# Reshaping a nanobody against TusB

The target is TusB from a Xanthomonadales bacterium, a small subunit of a sulfurtransferase complex. The site spans strands, helices and the loops around them, mixing hydrophobic patches with polar side chains and exposed backbone. The binder is a nanobody of 119 residues.

Target sequence: MDSNLHLVLGSADSFDACRQFVRQGDAVLLADAGVMALAGDLTGFSSEVPLLALHADVAARGLLQRAQTLPVQLVDDAQWAELVTAHTHTLSWK

Starting nanobody: QVQLVESGGGLVQAGGSLRLSCTASGRVSNIFFMAWFRQAPGKEREFLATVMWSSGSTYYMDSVKGRFTISRDKGKNTVYLQMDSLKPEDTAVYYCTAYGLGPNPYMYWGQGTQVTVSS

Predicted structure:
Amino acid sequence: MDSNLHLVLGSADSFDACRQFVRQGDAVLLADAGVMALAGDLTGFSSEVPLLALHADVAARGLLQRAQTLPVQLVDDAQWAELVTAHTHTLSWK
Amino acid sequence: QVQLVESGGGLVQAGGSLRLSCTASGRVSNIFFMAWFRQAPGKEREFLATVMWSSGSTYYMDSVKGRFTISRDKGKNTVYLQMDSLKPEDTAVYYCTAYGLGPNPYMYWGQGTQVTVSS
């Protein structure tokens, strides 16, 4: 069974594009500029798909307090590596 | 593969407390995080709190921060939600969830436990 790790790197627009293709078993990881999706509107995102973000990238952009109020789980690099290993494909969105 | 069983719900007066628990069974060694959601009648499911399984890091929605505490016992594969200072607005079905990574990544949901807070 194929599962995708969706790595959102580019922007909130990249997240909006990505969210249309997620399925049960997938995960979304916000990184780099993609963490700016946390400043936007997350309503309607599937509760069947975990929304994750790299802690360092969220911190670097001053979004830690905002992230603590959102249904997003912060991960470190080791956890990112674990996610990559667990999913069949990693798909990048810029 | 992962089965989630919630318990601890019930009827309580406003200002009271309840402790929910949820035990994961099956291939539980690959849990990435566990979380609590709730759904009140006529509303969409609402995320409440999560705990990262390995690190123990916790995250809370503002509506429950300071009143609800999520914790876990890795040895029992159990997550808890301690709910204090309960309000009638907290009346809902409470769901335990787990994101398991192996053998295939999957988001598991329990059947829910009813919490009713009387005014």

Every structure here, like every gain, loss or tie, is a computational estimate rather than a measurement. Residues are numbered sequentially along each chain, not by an antibody scheme.

At the outset, the nanobody's CDR1 rests F32 on target V75, Q79, E82 and L83, while CDR2 meets target Q73 and L74. CDR3 stretches from target E48 and P50 to A86 and H87, and framework residues contribute too. Each design below is compared with the baseline, meaning the best design so far.

1. F33L, in CDR1, is predicted to bind more tightly and becomes the baseline. Phenylalanine lies against target P50 and Q73, whereas the smaller leucine touches only Q73. Binder M107 now reaches P50, and binder Y99 gains packing against target H87 and a hydrogen bond to the backbone of target G25. Trimming this side chain may let CDR3 settle better, outweighing a lost salt bridge between binder R45 and target E48.

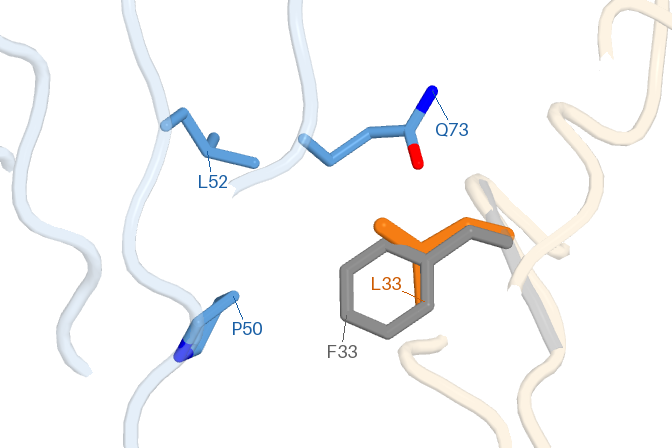
F33L beside target P50, L52 and Q73, with the old side chain in gray, the new one in orange and target residues in blue. In every panel, a dashed line is a polar contact in that particular model; the discussion ignores those that don't recur across predictions.

2. With M52F, in CDR2, predicted affinity decreases, so methionine stays. The ring trades methionine's contact with target Q73 for V75 and Q79. Elsewhere, binder M61 gains target Q68, but binder F32 loses target L52. A rigid ring may intrude on the patch that F32 already occupies.

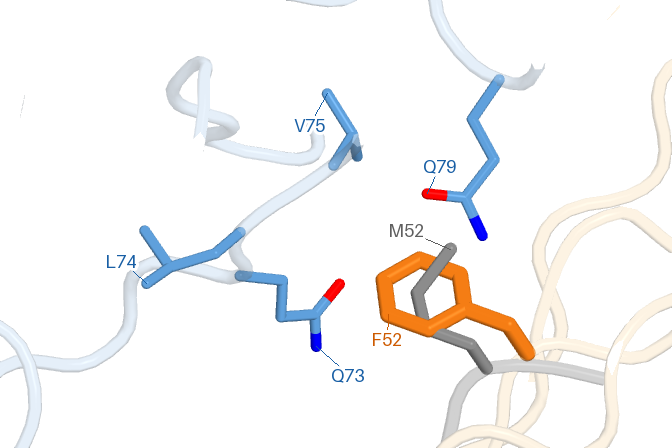
M52F with target Q73, L74, V75 and Q79.

3. P105S, in CDR3, brings a large predicted loss and is set aside. Proline nestles against target S3, A86 and H87; serine instead makes a backbone-to-backbone hydrogen bond with target G25. The nanobody shifts, and its F32 leaves target L52, V75 and Q79 for A86. New framework contacts, from binder F37 to target Q73 and binder F47 to target V72, apparently do not compensate here.

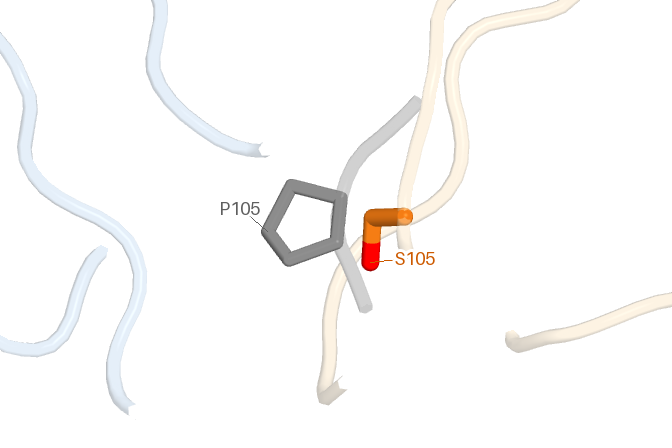
P105S, with the old binder laid onto the new pose and no target residue close enough to be drawn.

4. M107G, also in CDR3, is expected to be a much weaker binder and is dropped. Methionine covers target E48 and P50 while its backbone hydrogen-bonds to target Q24. With glycine, the nanobody cannot be placed reliably on the target. Removing the side chain probably costs packing and loosens the loop.

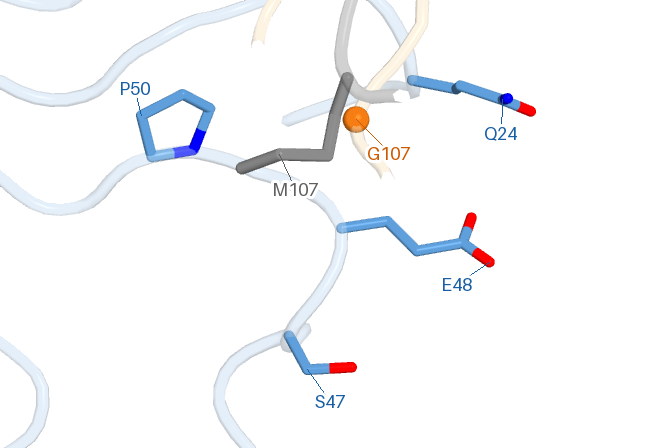
M107G with target Q24, S47, E48 and P50.

5. Predicted binding is far weaker with Y106S, and tyrosine remains. This CDR3 residue both leans on target Q24 and hydrogen-bonds to it. The serine design yields no dependable binding geometry, so its contacts are unknown. Serine keeps a hydroxyl, but plausibly lacks the reach and surface of the ring.

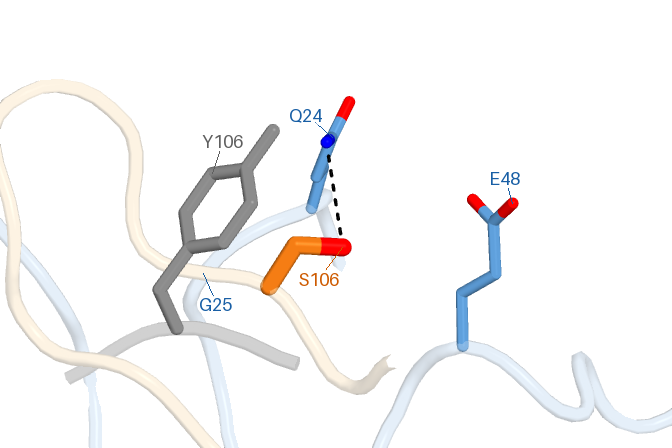
Y106S with target Q24, G25 and E48.

6. N104D is predicted to bind more weakly, leaving the baseline as it is. At this CDR3 position, asparagine and aspartate both merely graze target M1. The replacement adds a negative charge, but the contacts do not explain the result.

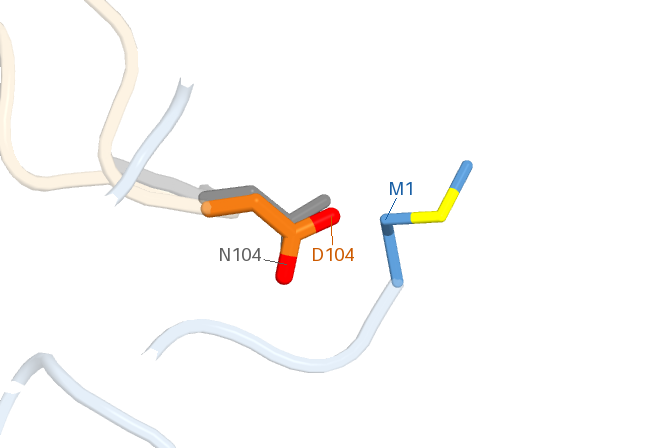
N104D near target M1.

7. For M107Q, predicted affinity decreases sharply, and the replacement is discarded. Glutamine still touches target E48 and P50, but the backbone hydrogen bond to target Q24 disappears. The nanobody moves, bringing its F37 onto target P71 and Q73 and taking its F32 off target L52, V75 and Q79. A polar amide is probably a poorer partner than methionine for the nonpolar ring of P50.

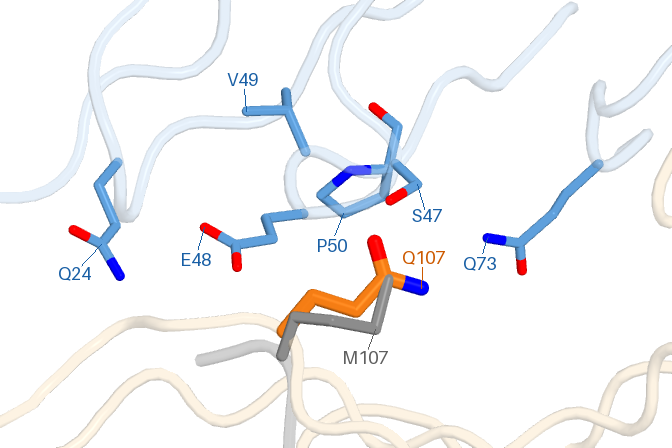
M107Q with target Q24, E48, P50 and Q73 among the surrounding residues.

8. M107Y gives a predicted gain and joins F33L in the baseline. Tyrosine preserves both the packing against target E48 and P50 and the backbone hydrogen bond to target Q24. Nearby, binder W109 adds a hydrogen bond to the backbone of target S47. Aromatic rings often sit well against proline, and this one may seat the end of CDR3 more snugly.

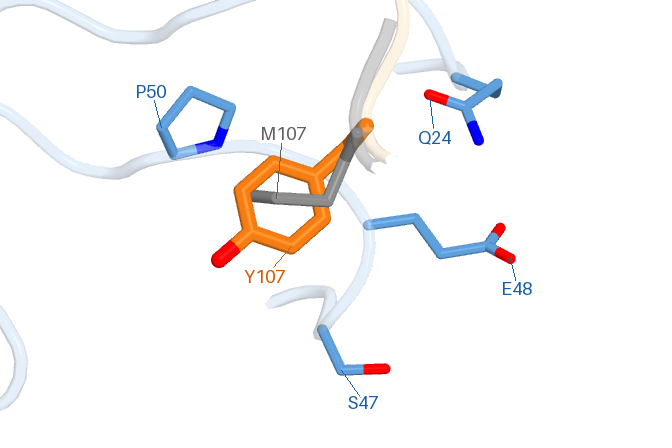
M107Y with target Q24, S47, E48 and P50.

9. Y59L, in CDR2, leaves predicted binding about the same and is not carried forward. Tyrosine contacts target L74 and hydrogen-bonds to its backbone, while leucine rests against target Q68. The new packing may roughly offset what is lost, suggesting that this hydrogen bond is dispensable.

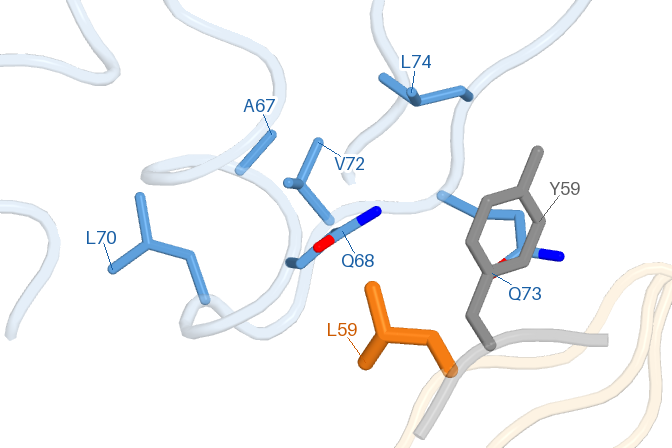
Y59L with nearby target residues including Q68, L70 and L74.

10. P105S, now on the F33L/M107Y baseline, is predicted to bind much more tightly and is kept. Of proline's contacts with target S3, G25, A86 and H87, serine retains only G25. The nanobody repositions: its F37 gains target P71 and Q73, its F47 leaves P71, and its F32 exchanges target V75 and Q79 for A86. This design differs from design 3 only at binder position 107, so the effect of serine depends on that neighbor. Perhaps removing proline frees the loop to adopt an arrangement that tyrosine anchors better than methionine does.

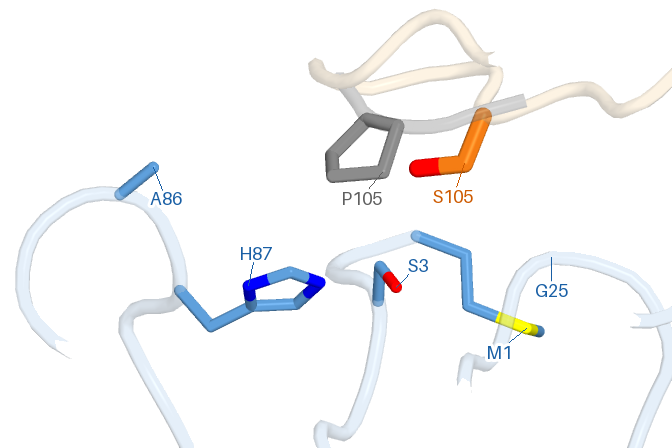
P105S with target M1, S3, G25, A86 and H87.

11. Y99S, in CDR3, makes predicted binding much weaker and is not retained. Tyrosine hydrogen-bonds to target S3 and H87 and fits against A27, P50 and H87, whereas serine hardly reaches P50. Binder F32 also loses target E82 and A86, and binder S57 loses its hydrogen bond to target Q79. The large ring seems to support the interface well beyond its own contacts.

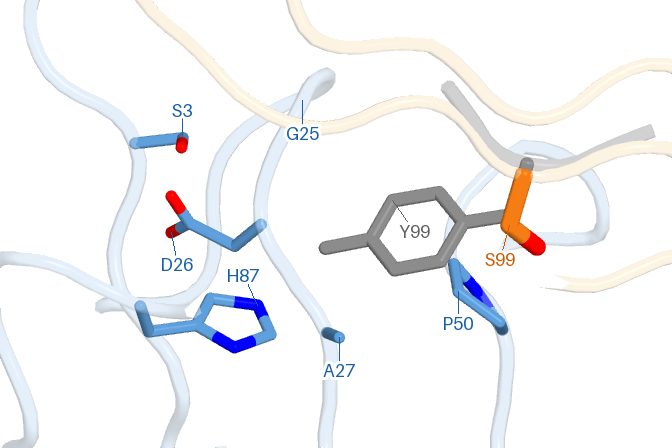
Y99S with nearby target residues including S3, A27, P50 and H87.

12. A large predicted loss follows S105Y, so serine stays. Tyrosine keeps the contact with target G25 and adds S3, but its neighbors suffer. Binder Y99 loses its hydrogen bond to S3, binder L101 comes off target H87, and binder P103 loses its backbone hydrogen bond with target M1. The extra bulk probably pushes the loop out of place.

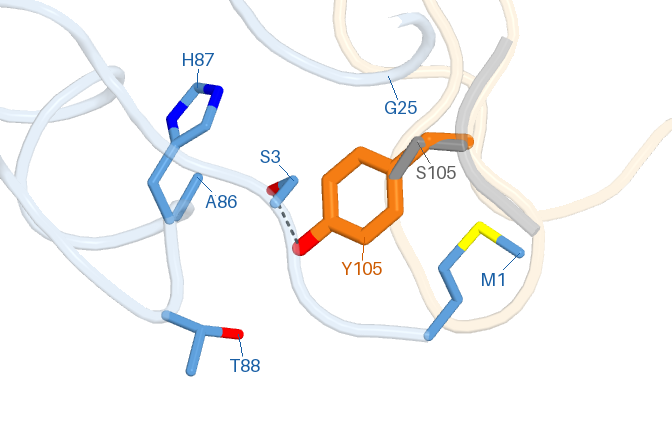
S105Y with nearby target residues including M1, S3, G25 and H87.

13. Y107Q is expected to be a far weaker binder, and the baseline holds. In the shifted arrangement, tyrosine lies along target S47, E48, V49 and P50 and hydrogen-bonds to Q73. No trustworthy placement emerges for the glutamine design. Together with designs 4 and 7, this suggests that the position needs a substantial nonpolar surface, which an amide cannot supply.

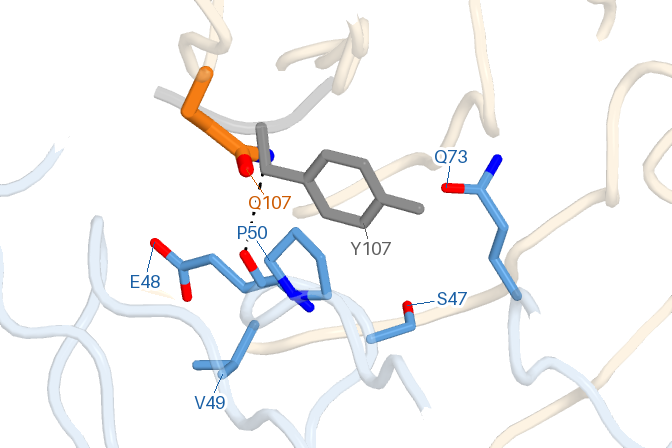
Y107Q with target S47, E48, V49, P50 and Q73.

14. With L33H, predicted affinity decreases, and leucine is retained. Both side chains only brush target L52 and Q73, so direct contacts explain little. However, hydrogen bonds vanish between binder Y99 and target S3 and between binder Y107 and target Q73. As in design 1, a ring here may interfere with how CDR3 settles.

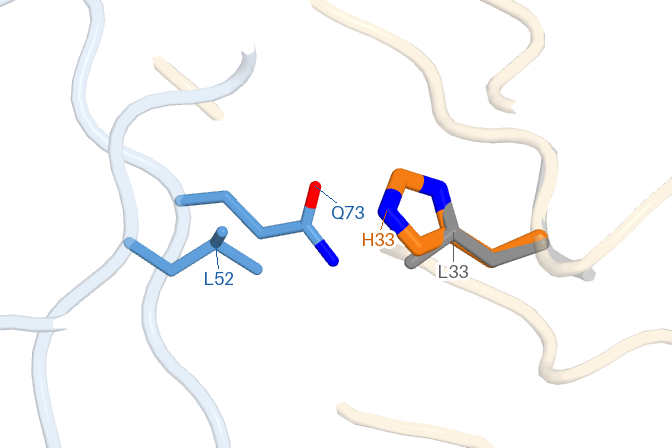
L33H with target L52 and Q73.

15. L101F, in CDR3, is predicted to bind more weakly and is left out. Both residues sit against target A86 and H87, but target S3 now hydrogen-bonds to binder S105 instead of binder Y99. The larger ring finds no new partner and may nudge the loop into a less favorable position.

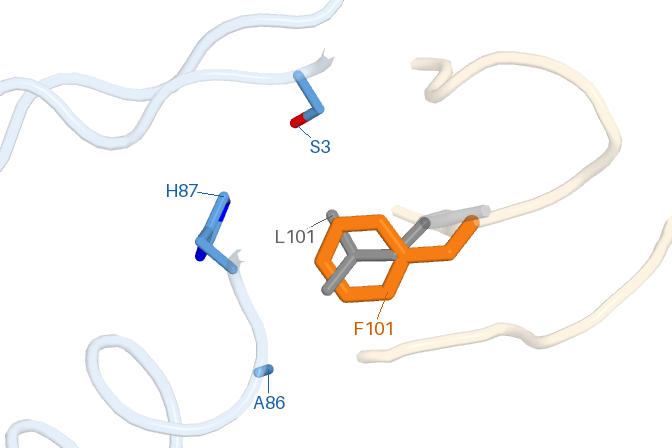
L101F with target S3, A86 and H87.

16. Predicted binding is much weaker with Y99Q, so tyrosine stays. Glutamine preserves the contact with target P50 and the hydrogen bond to H87, but loses the bond to S3 and the packing against A27 and H87. As with serine, a polar group alone appears unable to stand in for a ring tipped with a hydroxyl.

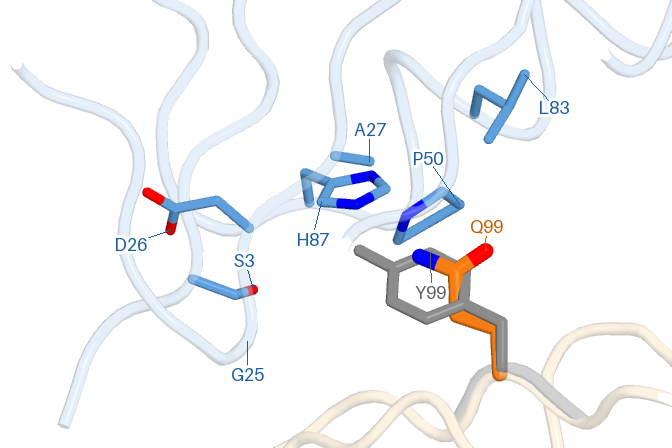
Y99Q with nearby target residues including S3, A27, P50 and H87.

The best design overall is design 10, F33L/P105S/M107Y, which is predicted to bind far more tightly than the starting nanobody and has a confidently modelled interface.

Final nanobody: QVQLVESGGGLVQAGGSLRLSCTASGRVSNIFLMAWFRQAPGKEREFLATVMWSSGSTYYMDSVKGRFTISRDKGKNTVYLQMDSLKPEDTAVYYCTAYGLGPNSYYYWGQGTQVTVSS

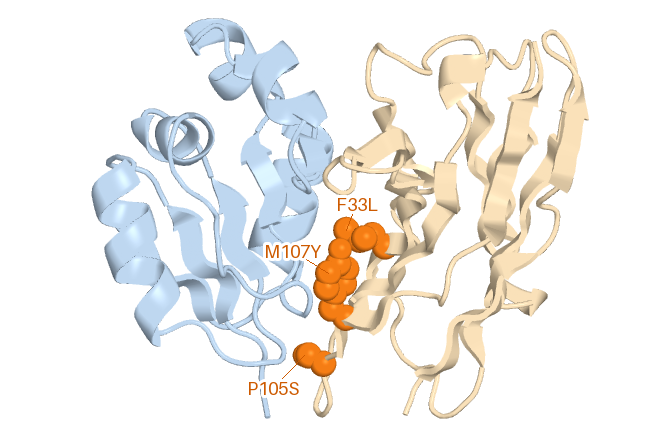
The whole final complex, with the target in pale blue, the binder in pale orange and the side chains of F33L/P105S/M107Y as orange spheres.

Against this target, the predictions favor a binder anchored by two CDR3 tyrosines that combine broad packing with hydrogen bonds. Y99 links target S3, A27, P50 and H87, while Y107 covers the target loop from S47 to P50 and reaches Q73. Around them, modest side chains fare best: leucine at binder positions 33 and 101, and serine at 105 provided that Y107 is present.

The rest of the modelled interface places binder F32 on target E82, L83 and A86, and framework F37 and F47 along target P71 to L74. Binder S55 and S57 add hydrogen bonds to target E82 and Q79, respectively, though the preferences of these five positions are untested. In the earlier binding arrangement, binder position 52 favors methionine over phenylalanine, and position 59 tolerates leucine.

The predictions argue against small or amide side chains in place of either anchor, aromatic rings at binder positions 33, 101 or 105 and, at least on the earlier baseline, N104D and Y106S. They also favor judging CDR3 replacements together, since the same serine at 105 gives a large predicted loss with M107 and a large predicted gain with Y107.